# Reading a minibinder interface, one side chain at a time

The target is a bacterial YokE-like PH domain-containing protein.

Target sequence: MSKLKILNETPLDFQEKFLFGKWEVSYLDLMEVNQGSPLVGSLSINGQVIIKEQGFGGPLLYFNRKIYIPVFIRRFCVVGFRLATLNLYDLSIEYIGGIEDLVYLKEIKGNRIYFYTDIYKKHRKEFNFILTNISQEYAVN

Starting binder sequence: QIVWFQPDDDDMEMGAEEIREWFDLSPARVEKILKLLPERYKGFKRFSERQILDIGKVVEANQ

Predicted structure:
């Protein structure tokens, strides 16, 4: 409840620095990948850059010592974003679902994370973070 | 300019009404869910962020 962000953040204009308890979380060097595109930058937690050369989008959401954050994917001919969770205790990352054109996080409520896959909020998706069958991917690009 | 969003350092604590709103449950449903919690939660009036996850598991199992 007291963790609500100020309204109107978008993938084109979002808060860059946070203090979640003892964790200082910052985007670094945010830039447009292409003209007019969502911003992407490096992510630092307590001064440590997370997954060197990995781009992260925004906005992010925080709940229960985890950050839910878009991860920018550019592989061969595929460009897009994947929703990921970053555990602040051990800095591990878990990728959720497949590659989307955009991950525009809306909110966490109940057992679910809600997000849009387009900038105009026309296409909604949700992720249930309680289900135990969510696959985990480490260090695979 | 740096803008710090500083959430409460302590875990979020919720009572029954906050839990009802968080999970979008009717009053009857939240009462039923709280009765289904593990025995270690018997008599609890407020729940931490970690404990909210346990409540969420019960909610998911009893849709």

All structures and changes in binding described here are predicted by a computational model, not measured.

## The helices

Problem: What does serine in place of Phe23 do in the binder's first helix?

Solution: It is predicted to be strongly deleterious. Phe23 rests against target Gly110, and with serine the binder cannot be placed reliably. A small polar group probably cannot cover that surface as the ring does.

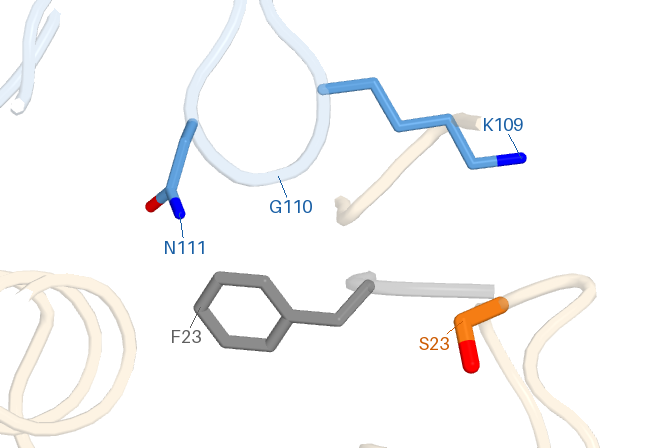
Serine (orange) in place of Phe23 (gray), with target Lys109, Gly110 and Asn111 in blue. Dashes in these pictures mark polar contacts in a single prediction; the description keeps to bonds found in a majority of the models.

Problem: How does alanine in place of Glu60 fare in the binder's third helix?

Solution: It is expected to hurt. Glu60 hydrogen-bonds to target Asn111 and Asn128 and touches Ile130 and Leu131. Alanine's side chain cannot make those bonds, which may be why the binder's position becomes uncertain.

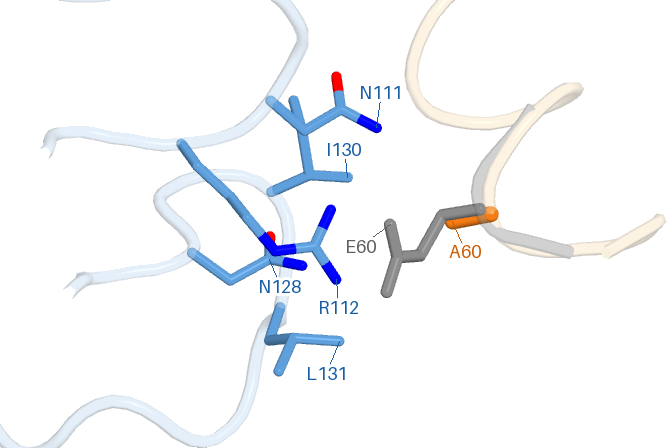
Alanine in place of Glu60, with target Asn111, Asn128, Ile130 and Leu131.

Problem: What about tyrosine in place of Arg50, in the same helix?

Solution: This is predicted to be deleterious, and no dependable pose emerges. Arg50 only grazes target Asn64, so the contacts do not explain the loss.

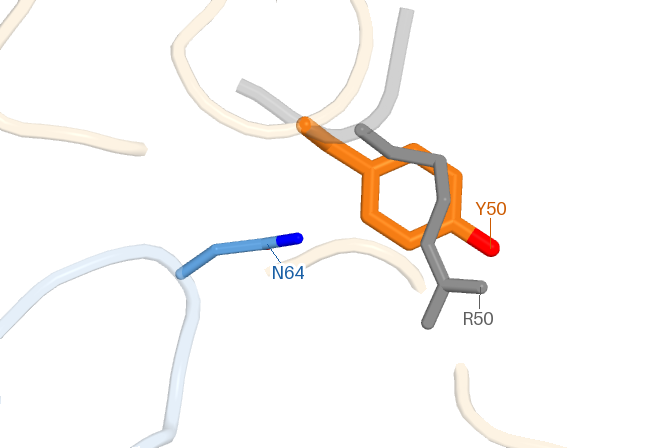
Tyrosine in place of Arg50, with target Asn64.

## The first strand and position 49

Problem: What happens with arginine in place of Trp4, on the binder's first strand?

Solution: The change is predicted to be strongly beneficial and gives the best design so far. Trp4 lies against target Lys17, Phe18, Leu19 and Glu24. With arginine the binder shifts, and this residue pairs its backbone with target Lys5 and contacts Leu7, Phe18, Phe20 and Leu61. It also forms a salt bridge with target Glu9 and a hydrogen bond to the Leu60 backbone.

Binder Phe5 loses its backbone bond to target Leu19, while binder Ile2 gains one to target Leu7. Arginine seems to suit this site because its long stem can lie among nonpolar groups while its charged tip reaches polar partners.

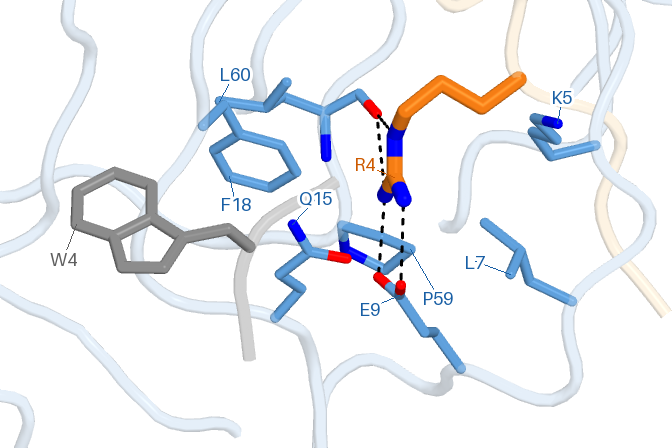
Arginine in place of Trp4, with target Lys5, Leu7, Glu9, Phe18 and Leu60.

Problem: With Arg4 carried forward, what does tyrosine in place of Phe5 do next door?

Solution: It is expected to hurt. Phe5 sits among target Lys3, Leu4, Tyr62 and Phe63. Tyrosine meets target Phe20 instead, in a shifted pose that unpairs binder Ile2 from target Leu7. The added hydroxyl may fit the original site poorly.

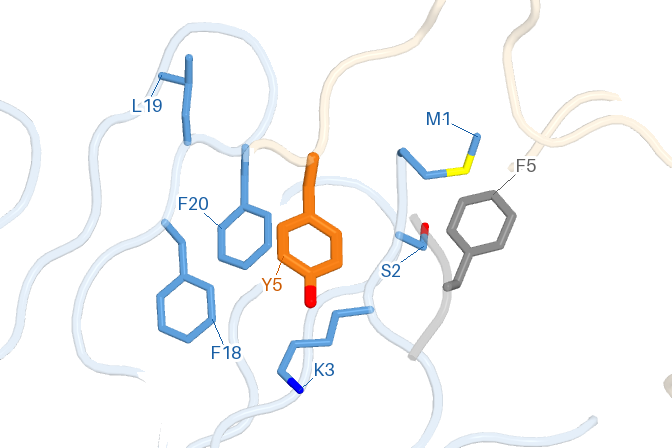
Tyrosine in place of Phe5, with target Lys3, Phe18, Leu19 and Phe20.

Problem: What follows from arginine in place of Glu49, in the binder's third helix?

Solution: A strongly deleterious effect is predicted. Glu49 touches target Asn64 and hydrogen-bonds to its backbone, whereas the variant has no convincing placement. Arginine's side chain donates hydrogen bonds where glutamate's accepts them, a likely mismatch here.

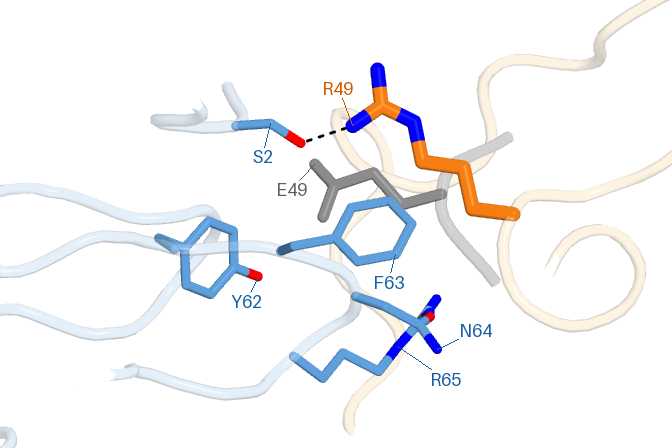
Arginine in place of Glu49, with target Tyr62, Phe63, Asn64 and Arg65.

Problem: How does the binder's strand respond to aspartate in place of Arg4?

Solution: The change is expected to hurt. Aspartate holds none of arginine's contacts, and the binder shifts, losing its pairing with target Leu7. A short acid presumably cannot span the nonpolar patch and would repel target Glu9.

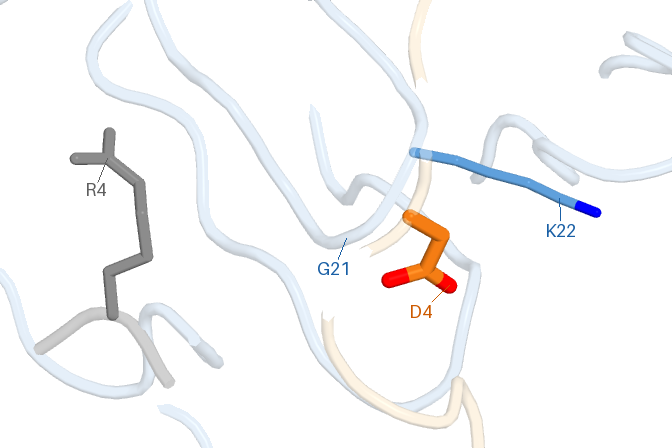
Aspartate in place of Arg4, with target Gly21 and Lys22.

Problem: And methionine in place of Ile2, on the same strand?

Solution: This is predicted to be highly deleterious. Ile2 pairs with the backbone of target Leu7 and contacts Glu9, Pro59 and Lys106. Methionine finds no lasting partner, and binder Val3 and Arg4 lose their backbone bonds as the pose shifts. Isoleucine's branched shape, which favors strands, may keep this segment aligned.

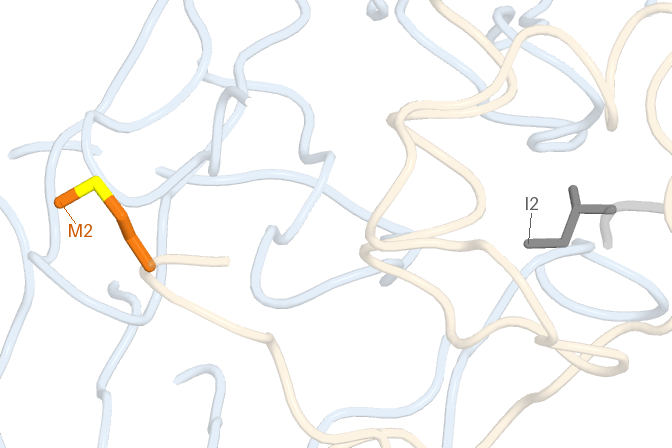
Methionine in place of binder Ile2.

## The loop and the strand leading into it

Problem: What does aspartate in place of Met14 do in the binder's loop?

Solution: It is expected to hurt badly. Met14 lies against target Met1, and with aspartate the complex has no trustworthy arrangement. This suggests that the nonpolar contact matters.

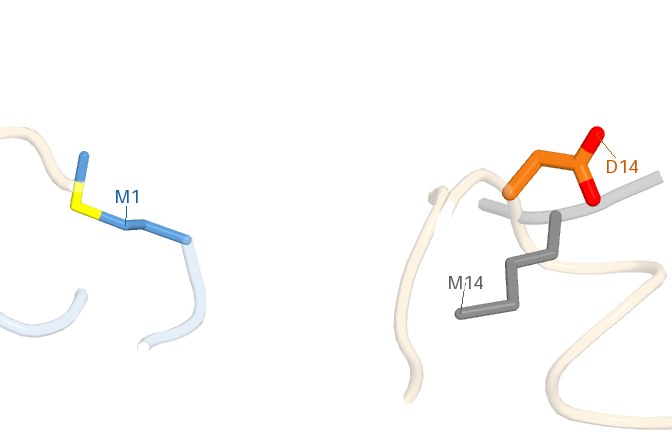
Aspartate in place of Met14, with target Met1.

Problem: What about proline in place of Met12, in the same loop?

Solution: Proline is predicted to be beneficial and joins Arg4 in the best design so far. Met12 rests on target Lys3, which proline only brushes, so contacts do not account for the gain. Proline restricts the backbone and may steady the loop.

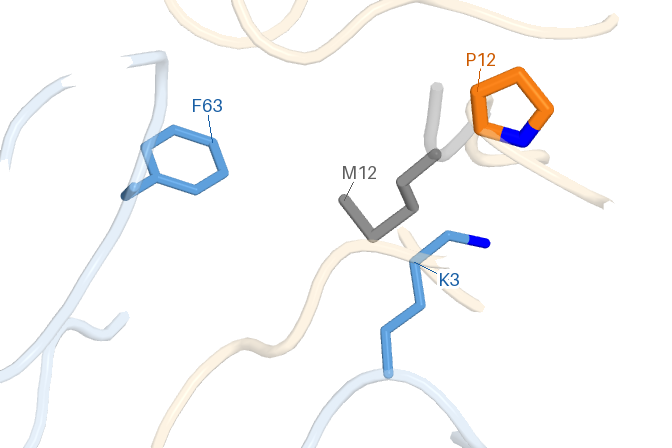
Proline in place of Met12, with target Lys3 and Phe63.

Problem: How does aspartate in place of Gln6 fare, just past the binder's strand?

Solution: The predicted effect is strongly deleterious. Gln6 pairs its backbone with target Lys3, touches Lys5 and Phe20, and hydrogen-bonds to the Leu19 backbone. Aspartate keeps none of this, and binder Arg4 and Phe5 lose contacts too. Glutamine's reach and hydrogen-donating amide are probably what is missing.

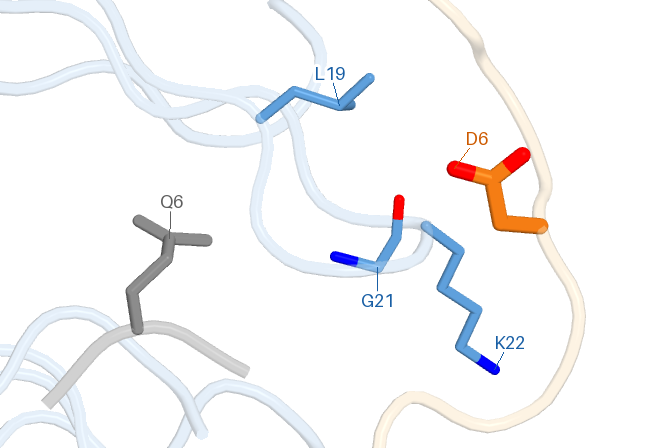
Aspartate in place of Gln6, with target Leu19, Gly21 and Lys22.

Problem: What comes of leucine in place of Phe5, on the binder's strand?

Solution: It is expected to hurt greatly. Leucine keeps target Lys3 but trades Leu4, Tyr62 and Phe63 for Phe20, and the shifted binder loses its pairing with target Leu7. Together with the tyrosine round, this suggests a site suited to a plain aromatic ring.

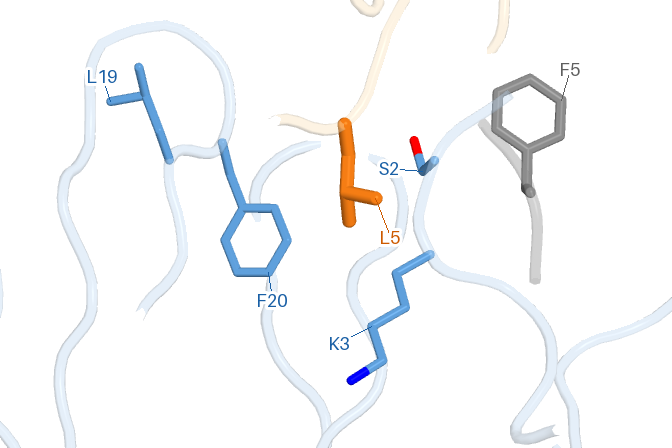
Leucine in place of Phe5, with target Lys3, Leu19 and Phe20.

## The helices and the nearby loop

Problem: What does valine in place of Leu53 do in the binder's third helix?

Solution: It is expected to help, and is carried forward with Arg4 and Pro12. Both side chains touch target Asn64, while binder Trp22 gains a contact with target Lys109. The smaller residue may let the helices settle differently, though its own contacts offer no explanation.

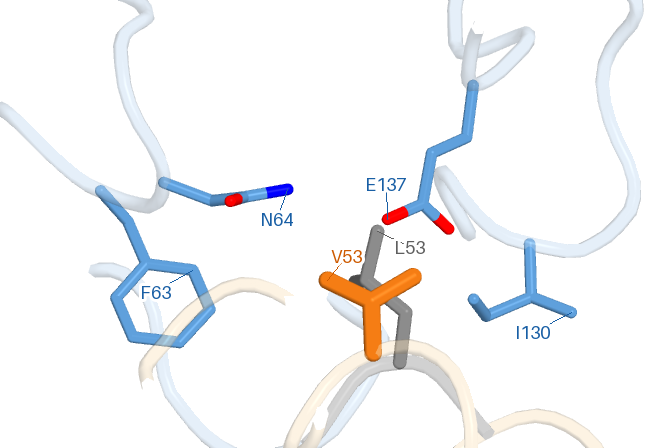
Valine in place of Leu53, with target Phe63, Asn64 and Ile130.

Problem: What about aspartate in place of Trp22, in the binder's first helix?

Solution: This is predicted to be severely deleterious. Trp22 contacts target Met1, Leu4, Phe63, Ile108, Lys109 and Gly110, and hydrogen-bonds to the Gly110 backbone. With aspartate no reliable pose remains, probably because a small charged group cannot fill this broad, largely nonpolar site.

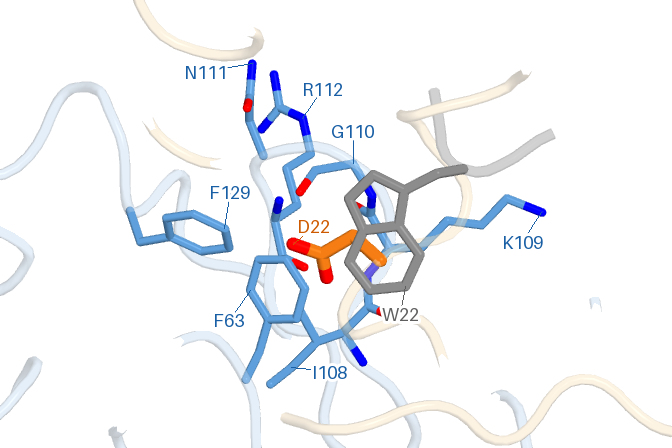
Aspartate in place of Trp22, with target Phe63, Ile108, Lys109 and Gly110.

Problem: How does the binder's loop respond to glutamine in place of Met14?

Solution: The change is expected to hurt badly. Met14 now touches target Met1 and Lys3, and the variant cannot be positioned with confidence. Glutamine is uncharged and about methionine's length, so this round and the aspartate one point to a need for nonpolar character.

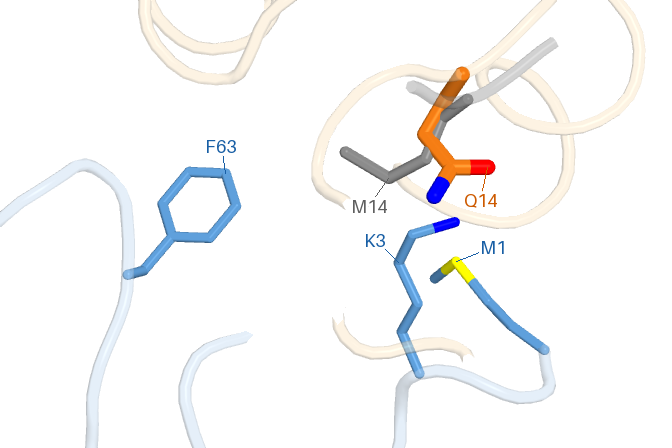
Glutamine in place of Met14, with target Met1, Lys3 and Phe63.

Problem: What happens with methionine in place of Glu21, in the binder's first helix?

Solution: It is predicted to be strongly deleterious. Glu21 only skims target Met1 and Lys109. Methionine reaches target Leu4, but binder Met14 loses target Met1, and binder Glu60 loses target Ile130 and Leu131. The new contact may come at the expense of the wider fit.

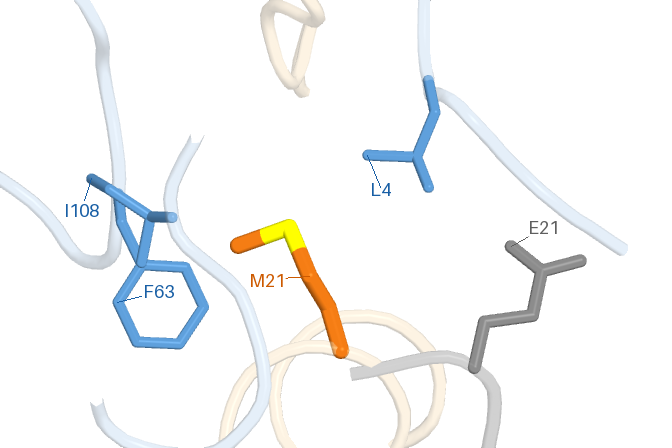
Methionine in place of Glu21, with target Leu4, Phe63 and Ile108.

Problem: And leucine in place of Glu49, in the binder's third helix?

Solution: Leucine is expected to hurt greatly. Glu49 now hydrogen-bonds to target Tyr62 and the Asn64 backbone and touches Phe63. Leucine retains only the Phe63 contact, in a different pose. As with arginine, losing the hydrogen-bond acceptor is the likely cost.

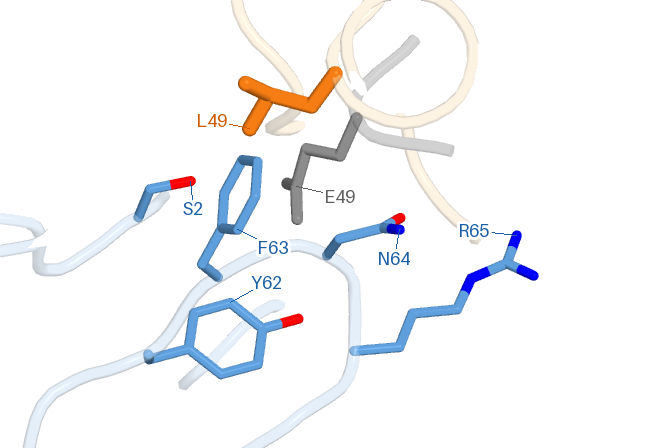
Leucine in place of Glu49, with target Tyr62, Phe63 and Asn64.

Problem: What does lysine in place of Arg50 do, one position along?

Solution: It is predicted to be neutral, so Arg50 stays. Both residues make a backbone hydrogen bond to target Asn64. Lysine gives up contact with target Arg65 but also avoids its like charge, effects that may cancel. Given the tyrosine round, a flexible, basic residue seems to suit this position.

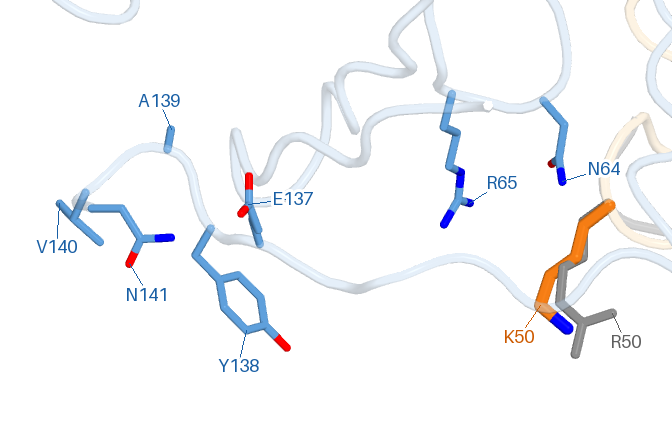
Lysine in place of Arg50, with target Asn64 and Arg65.

## The amino terminus

Problem: How does lysine in place of Gln1 fare at the binder's tip?

Solution: The predicted effect is neutral, and Gln1 is kept. Both residues touch target Ile6. A backbone hydrogen bond to target Lys106 gives way to a hydrogen bond with target Asn8, apparently an even trade.

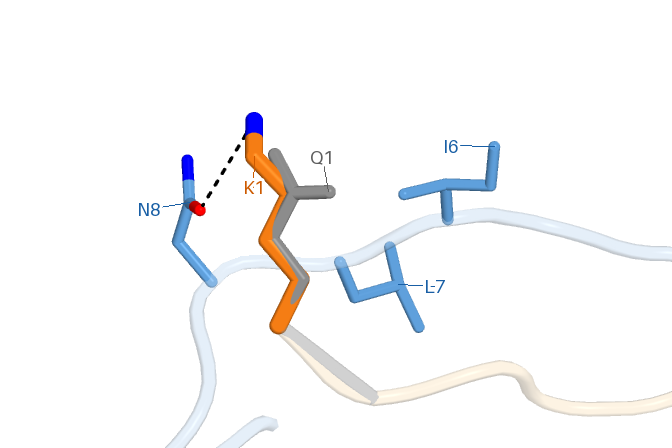
Lysine in place of Gln1, with target Ile6, Leu7 and Asn8.

## The whole interface

The best design overall has arginine in place of Trp4, proline in place of Met12 and valine in place of Leu53. Together they are predicted to be strongly beneficial relative to the start.

Final binder sequence: QIVRFQPDDDDPEMGAEEIREWFDLSPARVEKILKLLPERYKGFKRFSERQIVDIGKVVEANQ

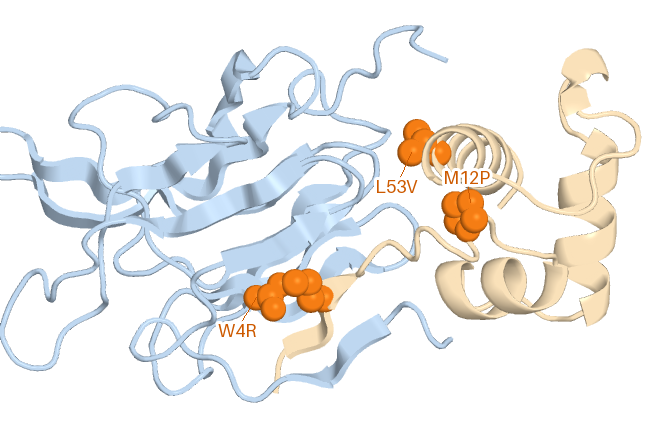
The final complex, with the target pale blue, the binder pale orange and the side chains that differ from the start as orange spheres.

The predictions favor a binder whose opening residues pair with the backbone of target Lys3, Lys5, Leu7 and Lys106. That segment does best with branched isoleucine at position 2, arginine at 4 to reach target Glu9, phenylalanine at 5 against target Tyr62 and Phe63, and glutamine at 6.

Further along, they favor nonpolar methionine at 14 beside target Met1, bulky aromatics at 22 and 23 around target Gly110, and hydrogen-bonding glutamates at 49 and 60. Proline at 12 and valine at 53 are expected to help, perhaps indirectly, while positions 1 and 50 tolerate lysine.

The predictions argue against putting polar groups at the nonpolar anchors, aspartate at 4 or 6, methionine at 21 or tyrosine at 50, and against removing the acid at 49 or 60. They also disfavor seemingly mild swaps at 2 and 5, where each alternative tried undoes the modelled pairing with target Leu7.